# Antibody Fv variants against a Sneathiella DUF3253 domain-containing protein

The target was a DUF3253 domain-containing protein from Sneathiella.

Target sequence: MTDARNKSDDEATSPAEEDPVIGYILRAVSSGKDVAPQEIAAAIAADRAKPTAPEDIWRKYMTAVRQQAIHLARQDKLLIIRKGEVADPNDFKGLYKLRKVSSD

Starting Fv, numbered sequentially along each chain: VH: EVQLVESGGGLVQPGGSLKLSCAASGFTFSDYYMNWVRQAPGKGLEWVARIKNKEFDYDTYYADSVKDRFTISRDDSKNTAYLQMNNLKTEDTAVYYCARLLKFARYPLDYWGQGTLVTVSS VL: QTVVTQEPSLTVSPGGTVTLTCGSSTGAVTFVHLPNWVQQKPGQAPRGLIGSTDNRASGTPARFSGSLLGGKAALTLSGVQPEDEAEYYCLLYYRGQRVFGGGTKLTVL

A model of the two together, with the target as the first chain:
């Protein structure tokens, strides 16, 4: 019921807001290498976790990385890679890596 | 054309103070964390301090050997990082380098300055 | 009081292959330690070669590759060149702290 709200706020000319995890994913794959989600989760934790956080705090970001990777892959903005091949974002299990969408 | 230029090194007596500067150019300084790393004569590298960028509240981190004596800071409007060193000891004698780190800790400490020598001696 | 351990020195012939290792007193080195490799030639400032295990810096030659191997970070040089003679430092991340290894002096003979 809130979509009737005014959308012409001038702050809307800024880059569209997105989940920060998406930024970490897209930046990680920008080199063109396949990237393990653990590396992305570790990078998020290195930026966000306080020094008092548990050593394994990076694990708490793994679900968010997976969810956003699936979201991006459903939009054809990211590839999920298993065993060297592109996986179905709607149906995959086990270890995976992430790859940018190439524009050949 | 990425450049980092350290300055402010010199000779100081034990117990003295010194402030180092690291002037940055050729990149978007506000996207980077800044680090200080030192190297005692004939020795290896020792990490000293890091300051994050505005996105992460300029959080600071220190090696235990310098905690409570050294303060890292930055001024994004001047593209400059600083290291305030108080209560200096002879074991603080080293070349002090600054090095940049892109905010995603995935990238290396890719560019370093040439360093500035700090000598703590009677 | 984390200790990061590297071979003190290694020798390799030009064109040869050598692997430098980086171990941690806290246990196995994994991606969460964000291993970095730093090169320093005599009389020069250091330069970063590799971050986050295997991510080459811009300008790092392709003969340098990083990996995790047997619970350690590893830097492999394939087709070593005379200009690769340098000291190589590993840098690991622990809860906001960073710890350098003692460095490996690589001699190319």
């Amino acid at each position: 019921m809130t979509d009737a709200r005014n959308k012409s706020d001038d702050e809307a000319t800024s880059p569209a807001e997105e989940d920060p995890v998406i930024g970490y994913i897209l930046r990680a794959v920008s080199s063109g290498k396949d990237v393990a989600p653990q590396e992305i989760a570790a990078a998020i934790a290195a930026d966000r976790a306080k020094p008092t956080a548990p050593e394994d705090i990076w694990r708490k970001y793994m679900t968010a990385v997976r969810q956003q990777a699936i979201h991006l892959a459903r939009q054809d903005k990211l590839l999920i890679i298993r065993k060297g091949e592109v996986a179905d974002p709607n149906d995959f299990k086990g270890l995976y890596k992430l790859r940018k969408v190439s524009s050949d | 054309e990425v450049q980092l230029v350290e300055s402010g090194g010199g000779l100081v007596q034990p117990g003295g103070s010194l402030k180092l500067s690291c002037a940055a150019s050729g990149f978007t300084f506000s996207d980077y964390y800044m680090n200080w790393v030192r190297q005692a004569p004939g020795k290896g590298l020792e990490w000293v301090a890091r300051i994050k960028n505005k996105e992460f509240d300029y959080d600071t981190y220190y090696a235990d050997s310098v905690k409570d004596r050294f303060t890292i800071s930055r001024d994004d409007s001047k593209n400059t990082a600083y290291l305030q060193m108080n209560n200096l000891k002879t074991e603080d004698t080293a070349v002090y380098y600054c090095a940049r780190l892109l905010k995603f800790a995935r990238y290396p400490l890719d560019y370093w300055g040439q360093g500035t020598l700090v000598t703590v001696s009677s | 009081q984390t200790v990061v351990t590297q071979e003190p020195s290694l020798t390799v012939s030009p064109g040869g292959t050598v692997t430098l290792t980086c171990g941690s007193s806290t246990g196995a080195v994994t991606f969460v330690h964000l291993p970095n490799w730093v090169q320093q030639k005599p009389g020069q400032a250091p330069r970063g070669l590799i971050g986050s295990t295997d991510n080459r810096a811009s300008g790092t030659p392709a003969r340098f590759s990083g990996s995790l191997l047997g619970g350690k970070a590893a830097l492999t040089l394939s087709g070593v060149q005379p200009e690769d003679e340098a000291e190589y430092y590993c840098l690991l991340y622990y809860r906001g702290q960073r710890v350098f290894g003692g460095g490996t002096k690589l001699t190319v003979l």

All structures and changes in binding were predicted, and none was measured.

## VH F104Y

The VH F104Y variant was predicted to form a tighter complex with the target than the starting Fv. In CDR-H3, F104 had rested against target Y24 and R27. Tyrosine kept both contacts, and a backbone hydrogen bond to target D47 appeared. The gain may have come from better seating of the loop, since the new hydroxyl had no evident partner. This variant became the parent sequence, the best so far and the basis for further replacements.

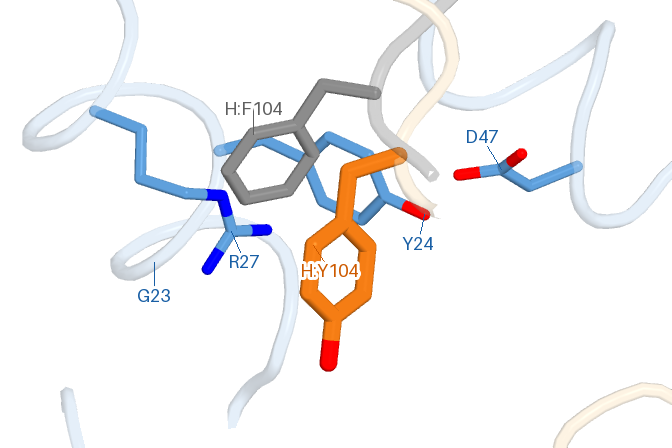
VH F104Y, with the old side chain in gray, the new one in orange and target G23, Y24, R27 and D47 in blue. In every panel, a dashed line is a polar contact in that particular model; the discussion ignores those that don't recur across predictions.

## VL V32W/D54I/R95N

For VL V32W/D54I/R95N, predicted binding was greatly weakened relative to the parent sequence. VL V32 had touched target A42 and W58, VL D54 had formed a salt bridge with target K33 despite lying near the acidic target E39, and VL R95 had hydrogen-bonded to the backbone of target A53. The variant could not be placed reliably on the target. Crowding by tryptophan and loss of polar contacts were both plausible causes, and the replacements were dropped.

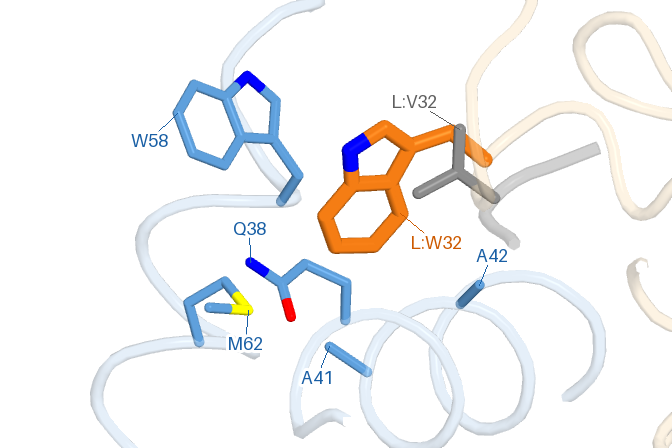
VL V32W among target Q38, A41, A42, W58 and M62.

## VH Y104I / VL D54Y

Edited by VH Y104I / VL D54Y, the Fv was expected to bind less strongly. VH I104 kept the backbone hydrogen bond to target D47 but touched target A46 instead of Y24 and R27. VL Y54 lay against target K33 and E39, removing both a charge repulsion and a salt bridge. Loss of either the VH ring or the VL salt bridge could have been responsible. The parent sequence was retained.

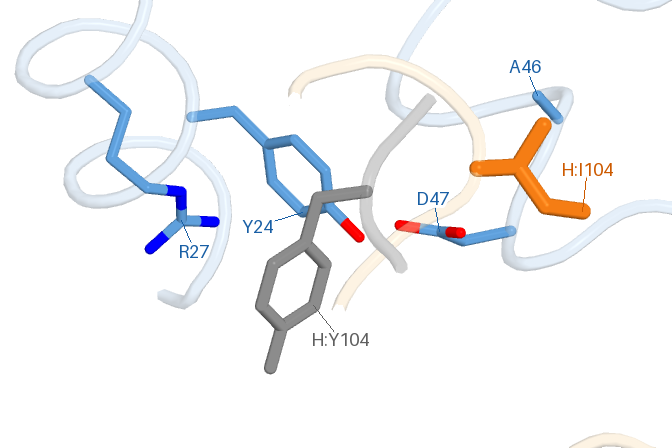
VH Y104I with target Y24, R27, A46 and D47.

## VH Y33F/Y104K

The VH Y33F/Y104K variant was a far worse predicted binder than the parent sequence and was set aside. No dependable model of its complex emerged. Phenylalanine lacked the hydroxyl that VH Y33 had presumably used to hydrogen-bond to target D47, while lysine put a positive charge where a ring had met target Y24 and the positive R27. Their effects could not be separated.

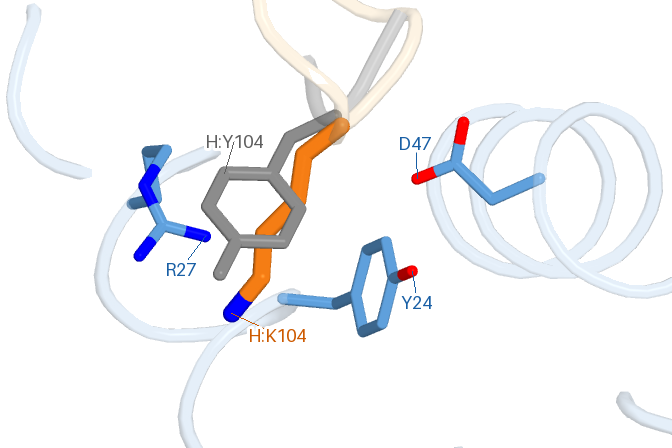
VH Y104K with target Y24, R27 and D47.

## VH F56R

The modelled complex with the VH F56R variant was less tight than that of the parent sequence. In CDR-H2, F56 had lain against target D47 and R48. Arginine gave up this packing and brought its charge close to target R48, and VH K52 lost its hydrogen bond to the backbone of target A46. These costs apparently outweighed new contacts elsewhere, including VH L102 with target R27. Phenylalanine was kept.

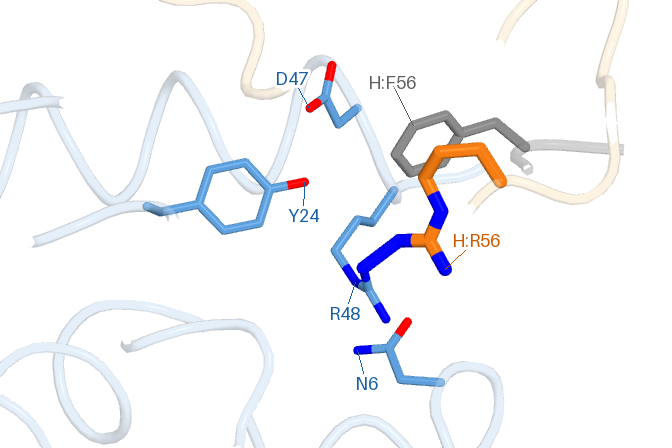
VH F56R beside target N6, Y24, D47 and R48.

## VH F56L

For VH F56L, computed binding was about unchanged relative to the parent sequence. Leucine still covered target D47 and R48, suggesting that a nonaromatic hydrophobic side chain sufficed in this background. Among other adjustments, VH E55 gained a salt bridge with target R48, while VL V32 lost contact with target A42. With no clear advantage, the replacement was not carried forward.

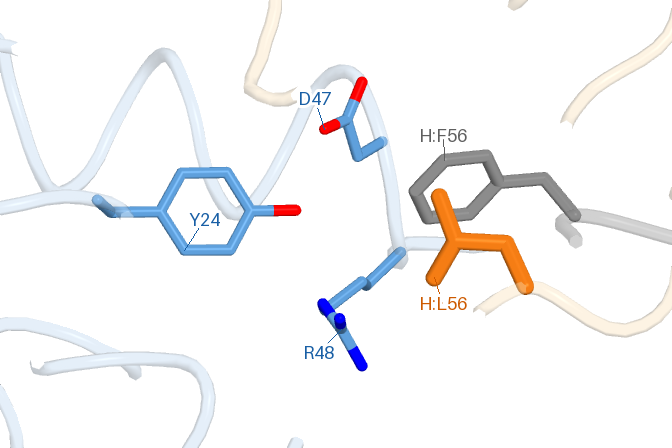
VH F56L beside target Y24, D47 and R48.

## VH K52Q / VL F31Q/R95Y

With VH K52Q / VL F31Q/R95Y, the Fv was expected to bind far less strongly. VH K52 had hydrogen-bonded to the target backbone at A46 and D47, VL R95 had done so at target A53, and VL F31 had touched target E39. The variant's position on the target was uncertain. Removing two long, basic hydrogen-bond donors may have mattered, but no single replacement could be blamed, and none was kept.

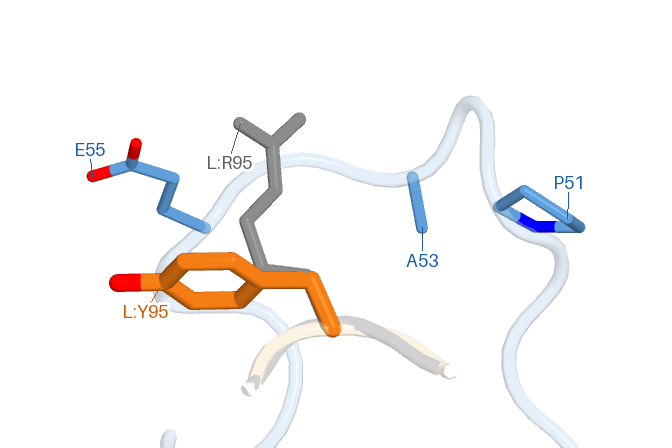
VL R95Y laid onto the parent sequence's pose, with target P51, A53 and E55.

## VH F56S/Y104M / VL R95K

The VH F56S/Y104M / VL R95K variant was computed to be a much poorer binder than the parent sequence, which stayed in place. It gave no trustworthy bound structure. It lacked the ring that had covered target D47 and R48 and the one that had met target Y24 and R27. Lysine preserved the charge at VL 95, though perhaps not arginine's reach to the backbone of target A53. Any of these changes could have contributed.

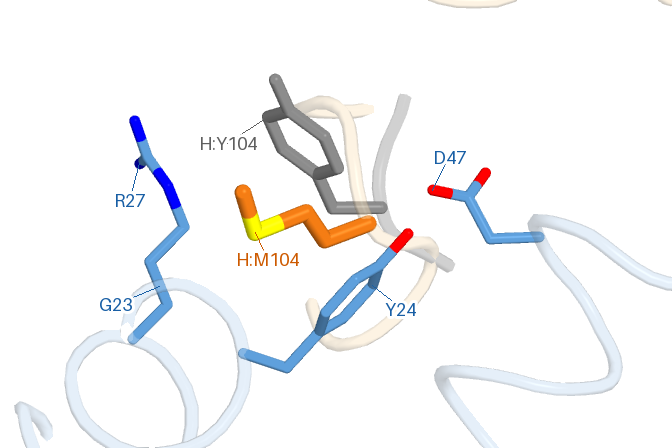
VH Y104M with target G23, Y24, R27 and D47.

## VH Y33W/A105Q

The VH Y33W/A105Q variant was predicted to hold the target more tightly than the parent sequence. In CDR-H1, W33 rested on target D47 without tyrosine's hydrogen bond. VH Q105 touched target A46 instead of A43 and made a backbone hydrogen bond to target D47, while VH Y104 exchanged its own such bond for packing. VH K52 lost some contact, and VL F31 gained target A42 and W58. The benefit could not be assigned to either replacement from this variant alone, and both entered the parent sequence.

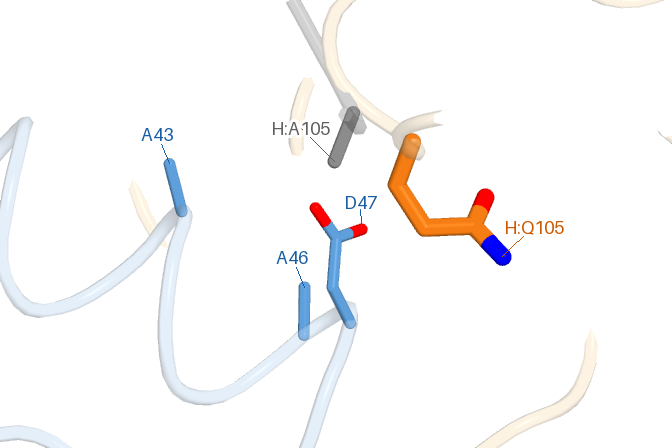
VH A105Q with target A43, A46 and D47.

## VH W33Y

For the reversion VH W33Y, predicted binding was sharply weakened relative to the parent sequence. Tyrosine regained its hydrogen bond to target D47, and VH K52 formed a salt bridge with the same residue. However, VH Y61, Y104 and Q105 lost their packing against target P51, D47 and A46, respectively. In this background the larger ring seemed to support an arrangement worth more than the added polar bonds, and tryptophan stayed.

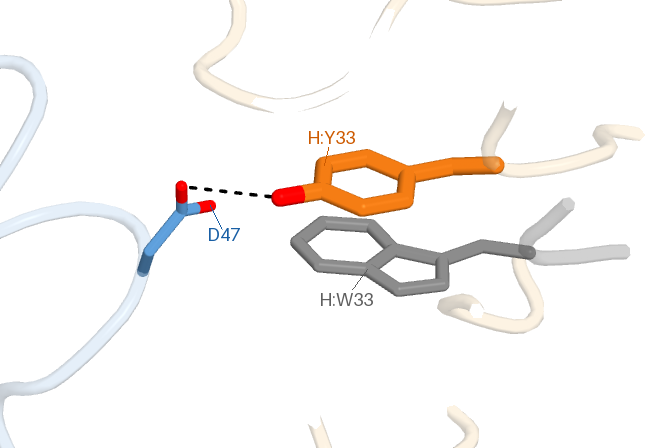
VH W33Y next to target D47.

## VH F56L alongside W33 and Q105

Once the current parent sequence was edited by VH F56L, it was expected to bind much less strongly. VH F56 had still covered target D47 and R48, but the leucine variant could not be positioned with confidence, so its contacts offered no explanation. The same replacement had been neutral before VH Y33W/A105Q, which suggested that the need for this ring depended on its neighbours. It was not adopted.

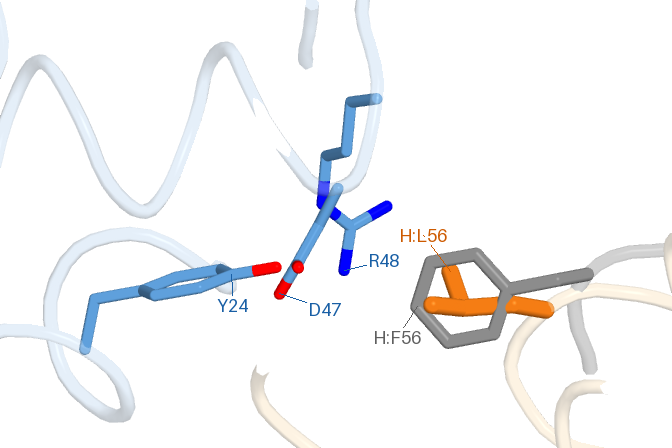
VH F56L with target Y24, D47 and R48.

## VL R95F

The VL R95F variant was a worse predicted binder than the parent sequence. In CDR-L3, R95 had hydrogen-bonded to the backbone of a target loop at P51 and A53. Phenylalanine, whose side chain has no donor, leaned on target E55 instead. That packing probably could not repay the lost bonds, and arginine was retained.

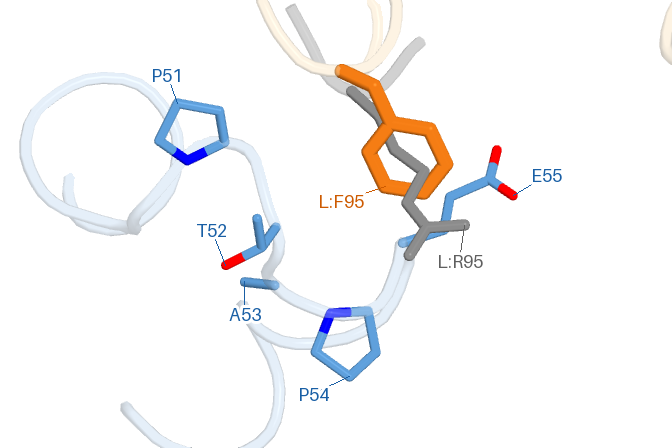
VL R95F beside target P51, T52, A53, P54 and E55.

## VH Y104R/R106Y / VL L34V

The computed complex with VH Y104R/R106Y / VL L34V was far less tight than that of the parent sequence. VH R104 gained a hydrogen bond to target Y24 and a salt bridge with target D47, but sat near the positive target R27 and R48. VH Y106 rested against target R27, which arginine had only grazed, and VL V34 lost leucine's marginal contact with target A46. The Fv shifted, and VL F31 left target W58. Charge repulsion was a plausible but unisolated cause, and all three replacements were dropped.

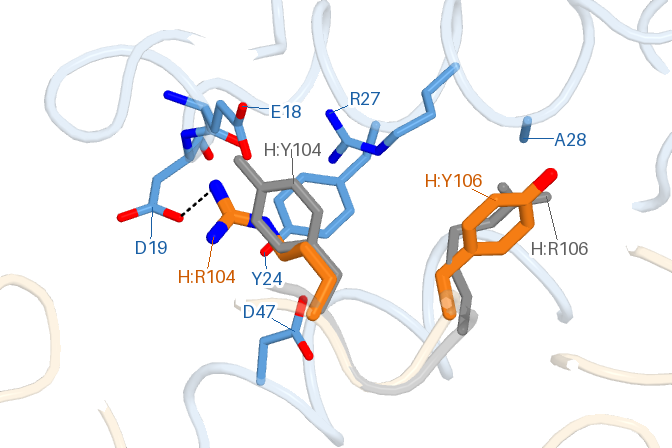
VH Y104R/R106Y with target E18, D19, Y24, R27, A28 and D47.

## VL V32A

For VL V32A, modelled binding was weakened relative to the parent sequence. In CDR-L1, V32 had sat against target W58, whereas alanine only brushed target A42 and W58. A lone methyl group was probably too small to cover this hydrophobic surface, and valine was kept.

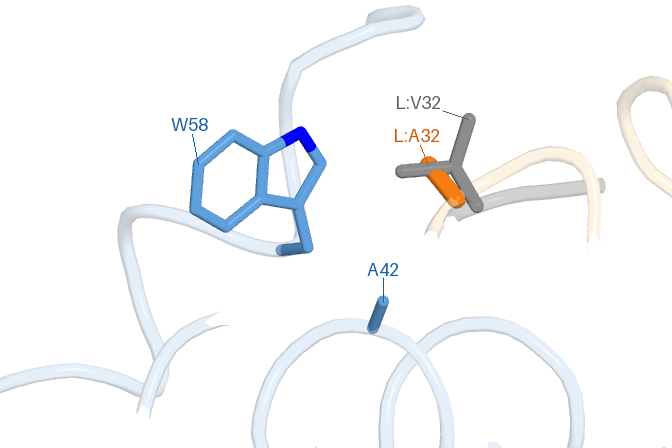
VL V32A with target A42 and W58.

## VH W33Y/L102E/R106L

Edited by VH W33Y/L102E/R106L, the Fv was expected to bind far more strongly. VH L102 had made no consistent contact, whereas glutamate formed a salt bridge with target R27. VH R106 had only skimmed target R27 and A28, whereas leucine nestled among target Y24, R27, A28 and A43. VH Y33, K52 and Q105 all made polar contacts with target D47.

Because VH W33Y alone had been strongly unfavorable, the gain appeared to depend on VH L102E/R106L, although their separate shares were unknown. Together they plausibly improved the charge match around target R27 and covered the adjacent helical surface. All three replacements were kept.

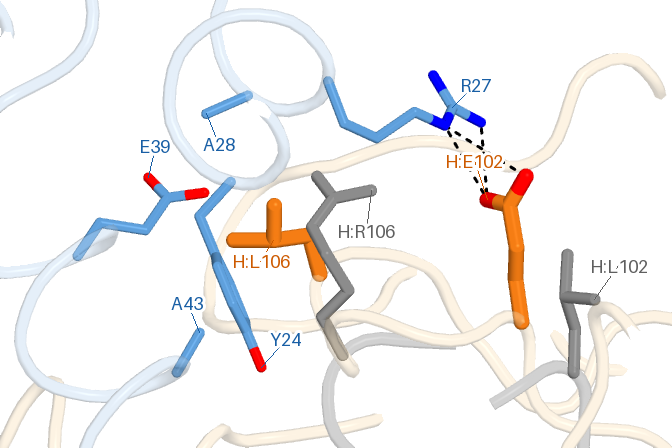
VH L102E/R106L with target Y24, R27, A28, E39 and A43.

## Final design: VH L102E/F104Y/A105Q/R106L

The best design overall carried VH L102E/F104Y/A105Q/R106L and was predicted to bind far better than the starting Fv. All its net changes lay in CDR-H3.

Final sequence: VH: EVQLVESGGGLVQPGGSLKLSCAASGFTFSDYYMNWVRQAPGKGLEWVARIKNKEFDYDTYYADSVKDRFTISRDDSKNTAYLQMNNLKTEDTAVYYCARLEKYQLYPLDYWGQGTLVTVSS VL: QTVVTQEPSLTVSPGGTVTLTCGSSTGAVTFVHLPNWVQQKPGQAPRGLIGSTDNRASGTPARFSGSLLGGKAALTLSGVQPEDEAEYYCLLYYRGQRVFGGGTKLTVL

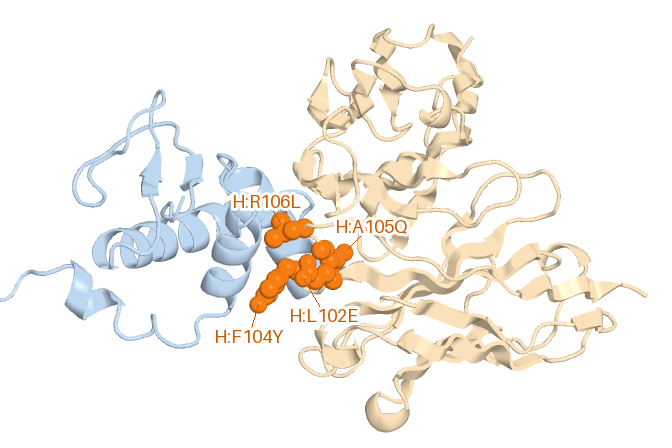
The whole final complex, with the target in pale blue, the Fv in pale orange and side chains that differ from the start as orange spheres.

## What the predictions favored

Around target Y24, R27 and A28, the predictions favored tyrosine at VH 104, with an acidic residue at VH 102 paired with a hydrophobic leucine at VH 106. Target D47 was held by polar groups from VH Y33, K52 and Q105, although tryptophan was preferred at VH 33 while VH L102 and R106 accompanied Q105. Target R48 was suited by the ring of VH F56 and the negative charge of VH E55. On VL, the predictions favored valine's hydrophobic bulk at position 32 against target W58, and arginine at position 95 to donate hydrogen bonds to the target backbone at P51 and A53.

The single changes to avoid were a positive charge at VH 56, a smaller side chain at VL 32 and a nonpolar ring at VL 95. Every variant without an aromatic residue at VH 104 also fared worse, though each carried other replacements. Leucine at VH 56 and tyrosine at VH 33 fared very differently as their neighbours changed, so neither could be judged apart from its background.